The target was a DUF3168 domain-containing protein from Rothia terrae.

Target sequence: MNPTEFVQTVLSQAIDVPVHSQVPLQVPDTFLLHTMTANRPVANGPVTASMDTSFAISVISPSNAKAFAIAQKVTEIFEDIYEQGKEVGSSGLAYFSAEMLPLKQPNVSAVTEKLSHQYNAQYRLIIT

Starting minibinder: SPPPTPENRKIIKAFRLRAAKLEAKPTWTADDLDKIRRMINVAKAYAGSPALVARLEAIERRILAQ

Predicted complex (target, then binder):
């Protein structure tokens, strides 16, 4: 499966809030957004088979505790796939790393004073 | 070959586990062949481990010979 499909499938199967690859027309209160920030095909010989990718993954919620718990869960999901040699479809992880993106206060809506907490991390995923 | 980098060690660890799972199967599918070929490509590009590459290539040969 392609890298975006891999991330979408992995997260949506393990996390019961909406998972999106682009901001939806109706924005849920709590959701995940994933964006591919780098893609490097890895090929030897005649077959292009593997992806060296990076993803920015954001967890957005009016609840700080929920946003943080889901952000921790995302790292745990990828770590479990890597550590256990799990496969999703016919794909798996040869490598993962996680890094908190430049850190960042929860966003406050400019319109309503309503606080929406956001946790951002970057993941490097070599998907085979 | 040069000593493994931190990235190489992680790839070697993951592929040793996944290779053991493939080796344990009684029969293999077309998906298994595609999977081992993808793993070989990554191992050759990043792992820096001739022993790992040889193990993965042996799995590929077994799948082709079944």

Binding was never measured; every structure and outcome here was computed.

## Candidate 1: R38V

Binder R38, on helix 2, lay against target A49 and T128 and hydrogen-bonded with S50, S90 and T128. Relative to the starting design, the first incumbent, R38V was predicted to bind far worse. The model could not place it reliably on the target. Short, nonpolar valine presumably supplied neither arginine's reach nor its side-chain hydrogen bonds.

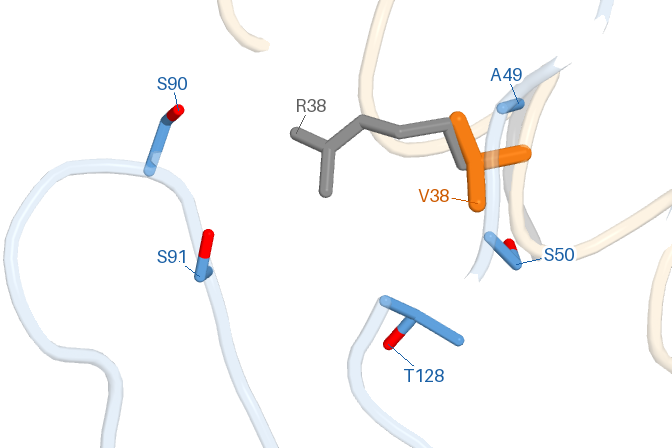
R38V laid onto the incumbent's pose, with the old side chain gray, the new one orange and target A49, S50, S90 and T128 blue. Here and below, any dashes link polar atoms that lie close in one sampled model; a bond that most other predictions lack is treated as absent in the text.

## Candidate 2: E7Y, A14T, L17F

On binder helix 1, E7 touched target Y95 and formed a salt bridge with R124, A14 met Y82 and A94, and L17 covered Q84 and G85. Next to the incumbent, this variant was predicted to bind much worse. Y7 lay against target Y95 and I126 without the salt bridge, T14 hydrogen-bonded to the Y82 backbone but left A94, and F17 only grazed E83. Added bulk may have displaced the helix, though no edit could be blamed individually.

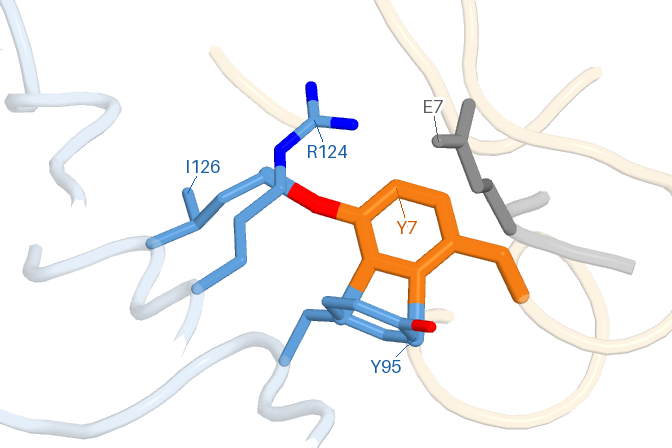
E7Y beside target Y95, R124 and I126.

## Candidate 3: L17K

Binder L17 rested on target Q84 and G85. By the model's reckoning, L17K was a weaker binder than the incumbent. Lysine kept only the Q84 contact. It may have been a poor fit because its charge found no partner on an already positive stretch of helix.

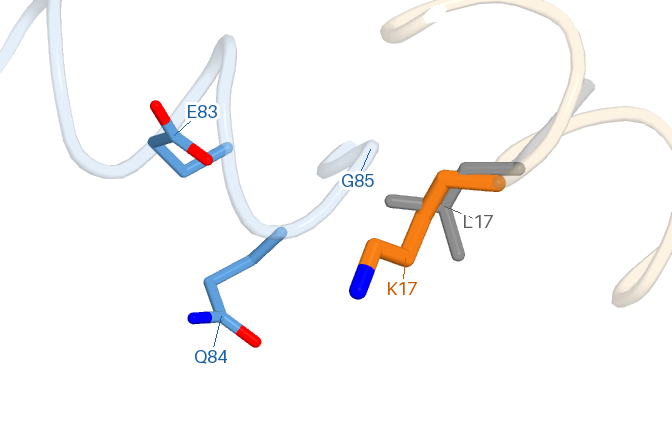
L17K near target E83, Q84 and G85.

## Candidate 4: I11K, L17F, A45G

Binder I11 sat against target A94, L17 covered Q84 and G85, and A45, on helix 2, brushed target V42 and N44. These edits severely compromised predicted affinity, leaving no dependable model of the complex. A charge facing nonpolar A94, a bulky ring at 17 or a helix-loosening glycine could each have contributed.

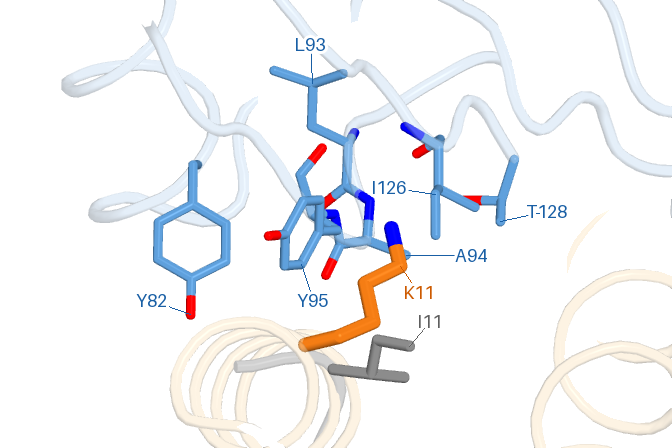
I11K laid onto the incumbent's pose, near target Y82, A94 and Y95.

## Candidate 5: E7Q, K13Y, L17F

Binder E7 and K13 formed salt bridges with target R124 and E83, respectively, while L17 lay over Q84 and G85. Relative to the incumbent, this candidate was predicted to bind worse. Q7 hardly reached target Y95, Y13 met Y82 and hydrogen-bonded to E83, and F17 touched Q84. New contacts from binder P4 and P6 apparently did not offset the losses, which included the salt bridges and binder K21's hydrogen bonds to the target backbone.

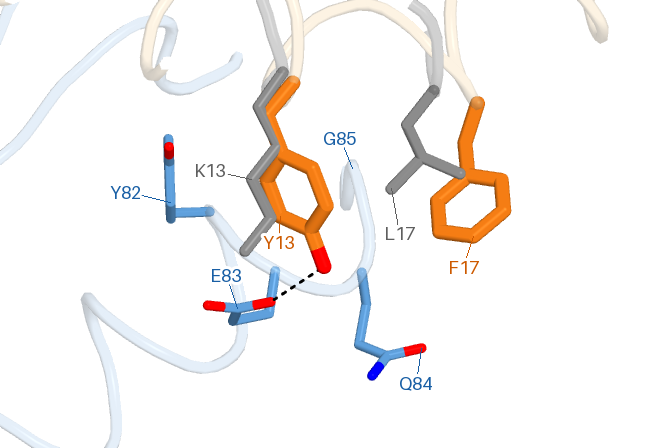
L17F and K13Y beside target Y82, E83, Q84 and G85.

## Candidate 6: R38M

Binder R38 combined packing against target A49 and T128 with hydrogen bonds to S50, S90 and T128. Next to the incumbent, R38M was computed to bind less well. Methionine preserved the packing but none of the hydrogen bonds. Its loss was milder than valine's, suggesting that both the length and the polar tip of arginine mattered.

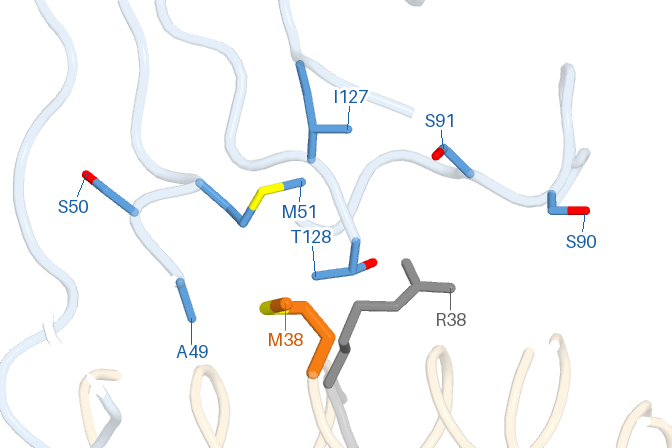
R38M among target A49, S50, S90 and T128.

## Candidate 7: R18S

Binder R18 stretched from helix 1 across target G85 and G92 and hydrogen-bonded to T128. By the model's reckoning, R18S was a weaker binder than the incumbent. Serine made no lasting contact, and binder V42 lost touch with target T128. Glycines leave backbone exposed for a long side chain to lie on, and serine was probably too short to use it.

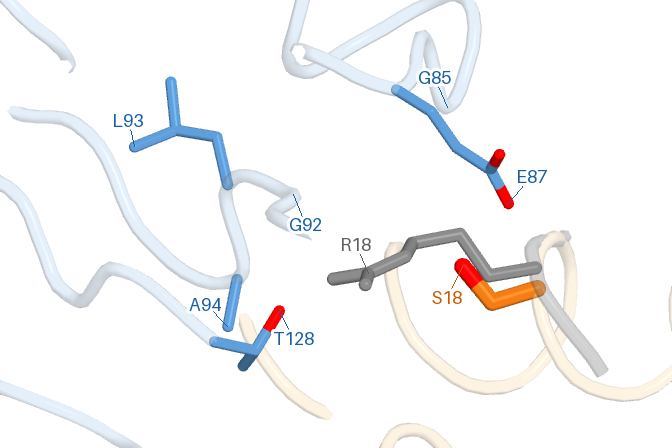
R18S near target G85, G92 and T128.

## Candidate 8: K10V, I11L, N41K

Binder K10 lay along target Y82 and Y95, with a hydrogen bond to Y82, and I11 touched A94. On helix 2, N41 hydrogen-bonded to the backbone of target V47. The edits sharply reduced predicted affinity, and no reliable arrangement emerged. Valine may have been too short to span the tyrosines, but the other edits were equally untested on their own.

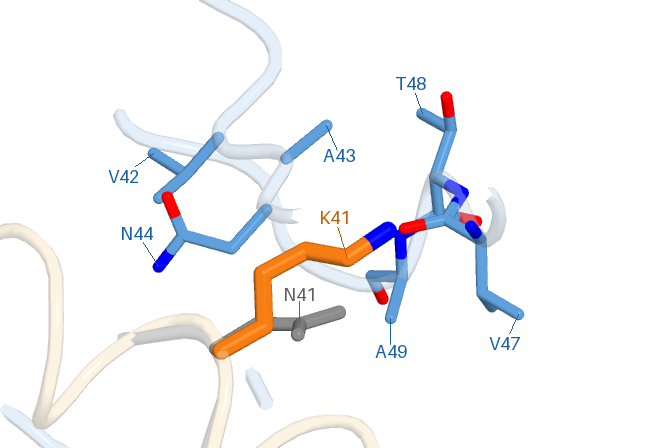
N41K laid onto the incumbent's pose, near target V42, V47 and T48.

## Candidate 9: I11R, A14N, K35Y

Binder I11 and A14 shared target A94, A14 also touched Y82, and K35, on helix 2, formed a salt bridge with E87. Relative to the incumbent, this candidate was expected to bind much worse. R11 and N14 both hydrogen-bonded with target Y82, and N14 with the L93 backbone too, but both left A94. Y35 touched E87 and S91 without pairing charges. The new hydrogen bonds seemingly could not repay the lost nonpolar packing and salt bridge.

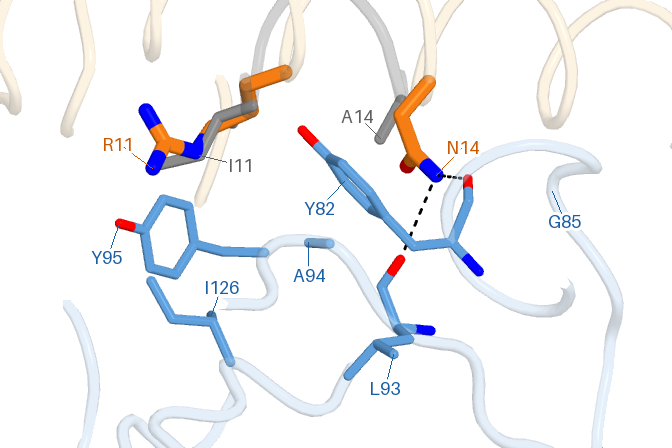
A14N and I11R around target Y82, L93, A94 and Y95.

## Candidate 10: F15Y, I40L

Binder F15, on helix 1, lay against target A94 and T128, whereas I40, on helix 2, had no persistent target contact. Next to the incumbent, this variant was computed to bind far worse. Y15 kept A94 but lost T128, and binder I11 and A14 came away from A94. The added hydroxyl may have disturbed a snug nonpolar site, although L40, still off the interface, could have altered the binder's own packing.

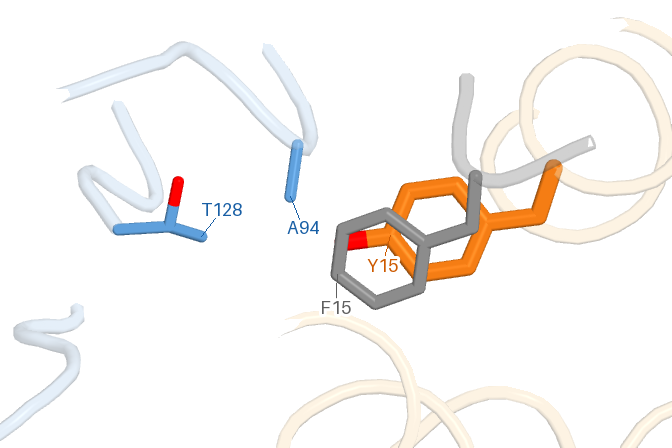
F15Y beside target A94 and T128.

## Candidate 11: P4R, L17V, K35R

Binder P4 sat in a loop without steady target contact, L17 covered target Q84 and G85, and K35 paired with E87. By the model's reckoning, this variant was a stronger binder, and it became the incumbent with all three edits. R35 kept the salt bridge, touched target S90 and hydrogen-bonded to the G89 backbone. R4 remained unengaged, and V17 only skimmed the surface. Arginine's broad tip, able to engage both an acid and the adjoining loop, was a plausible but unisolated cause. The gain came despite binder D32 lying near the like charge of target E87.

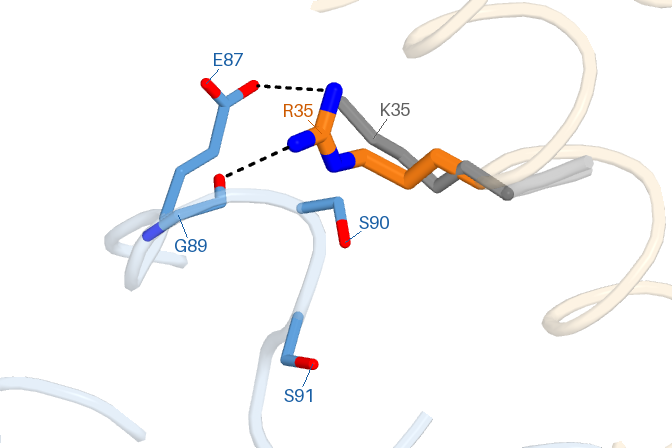
K35R beside target E87, G89, S90 and S91.

## Candidate 12: E7F, N41Q

Binder E7 touched target Y95 and paired with R124, while N41 now only brushed target V42, N44, T48 and S50. The edits boosted predicted affinity, and both were carried forward. F7 lay across target Y95, R124 and I126, and binder I11 gained contact with Y95. Q41 touched target A43 and hydrogen-bonded to the backbone and side chain of S50. A ring may have suited the largely nonpolar patch better than a salt bridge did, and glutamine's extra carbon probably brought S50 within reach. Either could have driven the gain.

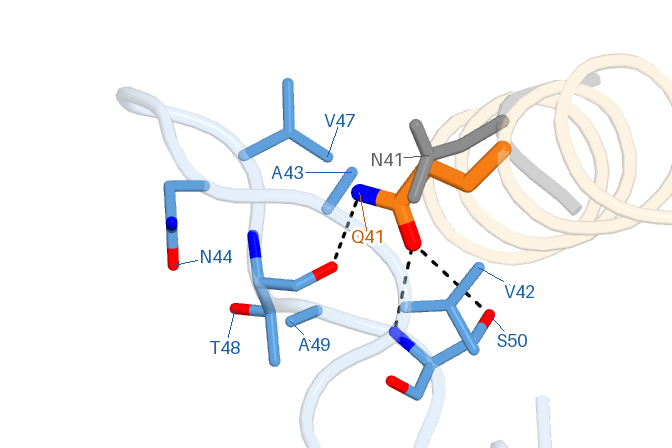
N41Q near target A43, T48, A49 and S50.

## Candidate 13: K10H, I11V, Y46F

Binder K10 spanned target Y82 and Y95 and hydrogen-bonded with Y82 and the F96 backbone; I11 touched Y95. On helix 2, Y46 met target V42, D52 and I126, hydrogen-bonding to D52. Relative to the incumbent, this candidate was predicted to bind far worse. H10 held both tyrosines but lost F96, V11 scarcely touched A94, and F46 retained only target V42. Each edit shortened a side chain, and the combined loss of reach, including the hydroxyl that served D52, likely loosened both helices' hold.

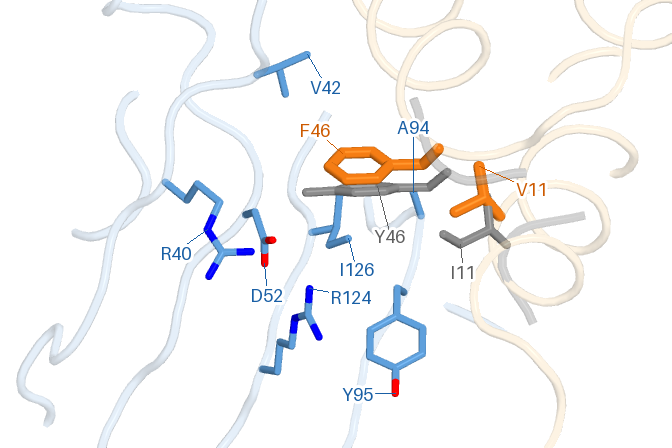
Y46F and I11V with target V42, D52, A94, Y95 and I126.

## Candidate 14: F15R

Binder F15 rested against target A94 and T128. Next to the incumbent, F15R was predicted to bind much worse. R15 kept only A94, while binder R18 left target G92 and T128 for a salt bridge with E87. Like tyrosine earlier, arginine lost the T128 contact, suggesting that this site preferred a wholly nonpolar ring, which may also have held R18 in place.

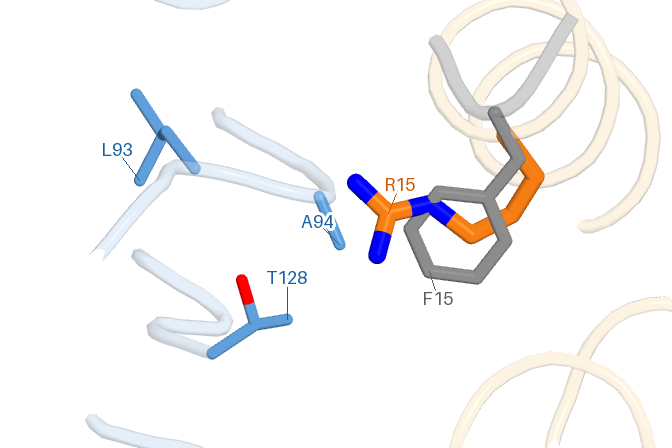
F15R near target L93, A94 and T128.

## Candidate 15: F7Y, K13E, A14I

Binder F7 covered target Y95, R124 and I126, K13 paired with E83, and A14 faced Y82 and A94. By the model's reckoning, this variant was a far weaker binder than the incumbent, with no trustworthy placement on the target. Charge repulsion from target E83, crowding by isoleucine and the new hydroxyl at 7 were all possible causes.

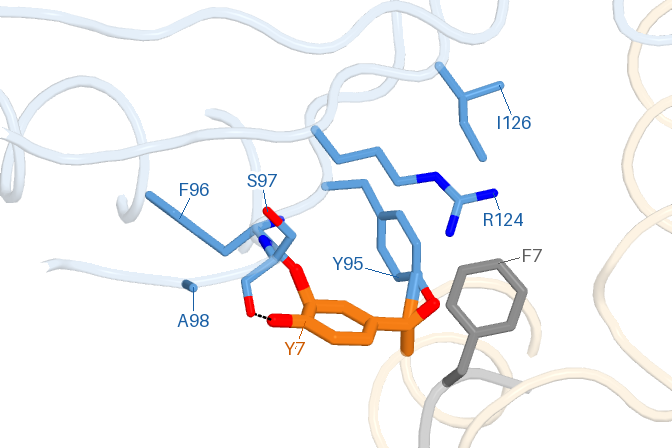
F7Y near target Y95, R124 and I126.

## Candidate 16: V17K, Q41D

Binder V17 skimmed target E83, Q84 and G85, while Q41 touched A43 and hydrogen-bonded to S50. These edits greatly compromised predicted affinity. K17 hydrogen-bonded to the backbone of target E83, D41 merely grazed target V42, and binder R18 lost G92 and T128. Aspartate was probably too short for S50 and lacked glutamine's hydrogen-bond donor, but lysine at 17 had already been unfavorable alone.

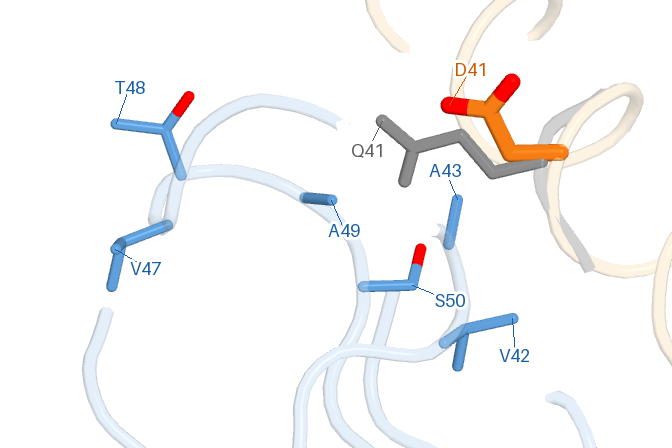
Q41D near target V42, A43 and S50.

## Candidate 17: K13R

Binder K13 formed a salt bridge with target E83. Relative to the incumbent, K13R was expected to bind about the same, and it was not kept. R13 lost the bridge and only brushed target Y82, suggesting that this charge pair contributed little.

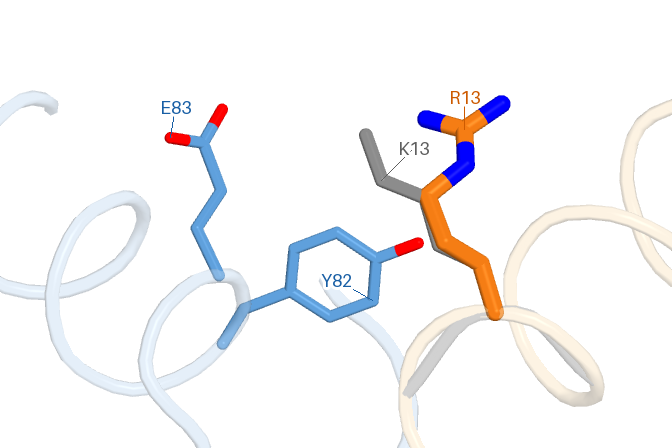
K13R beside target Y82 and E83.

## Candidate 18: A14G

The methyl group of binder A14 lay against target Y82 and A94. Next to the incumbent, A14G was computed to bind better, and it was kept. G14 made a backbone hydrogen bond with target Y82, and binder K10 gained packing against F96. Glycine usually destabilizes a helix, but here it may have let helix 1 settle closer. Consistent with that, every candidate with a larger residue at 14 had fared far worse in the predictions, though always alongside other edits.

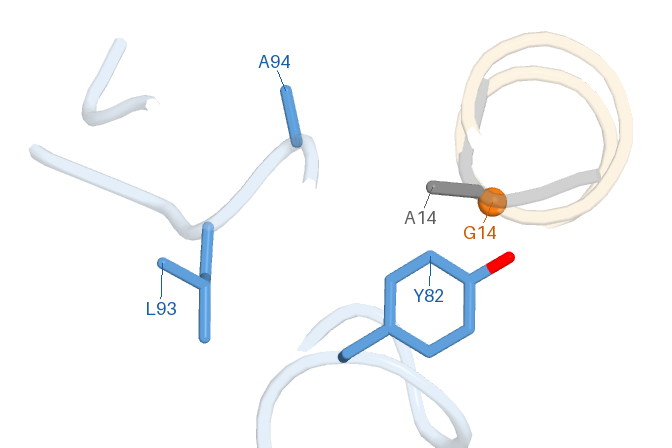
A14G facing target Y82, L93 and A94.

## What the predictions favored

The best design carried P4R, E7F, A14G, L17V, K35R and N41Q. It was predicted to bind far better than the start, with a confidently modelled interface.

Final sequence: SPPRTPFNRKIIKGFRVRAAKLEAKPTWTADDLDRIRRMIQVAKAYAGSPALVARLEAIERRILAQ

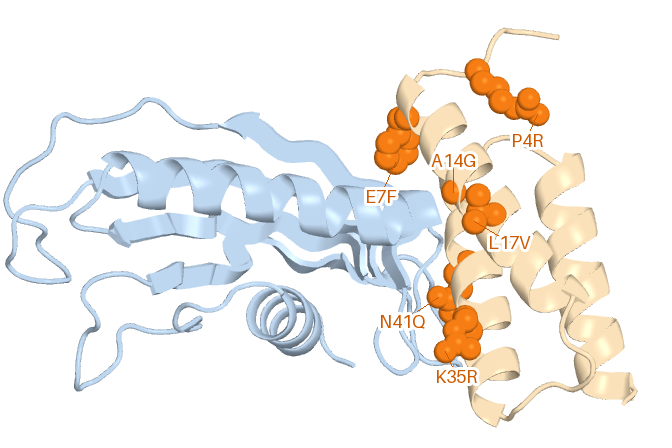
The final complex, with the target pale blue, the binder pale orange and side chains changed from the start as orange spheres.

On binder helix 1, the predictions favored glycine at 14 against target Y82, phenylalanine at 15 over A94 and T128, and a long arginine at 18 across G85 and G92. With support only from combined edits, they also favored phenylalanine at 7, lysine at 10 and isoleucine at 11 around target Y95.

On helix 2, they favored long side chains with hydrogen-bonding tips. The clearest case was R38, reaching target S50, S90 and T128. Less certain were R35 at target E87, Q41 at S50 and Y46 at D52.

The changes to avoid, by these predictions, were shortening binder R18 or R38, removing the polar tip at 38, and adding positive charge at 15 or 17. Bulk at 14 and charge at 11 were also suspect. Overall, the modelled target favored close nonpolar packing around A94 and Y95, flanked by side chains long enough to hydrogen-bond with its exposed backbone.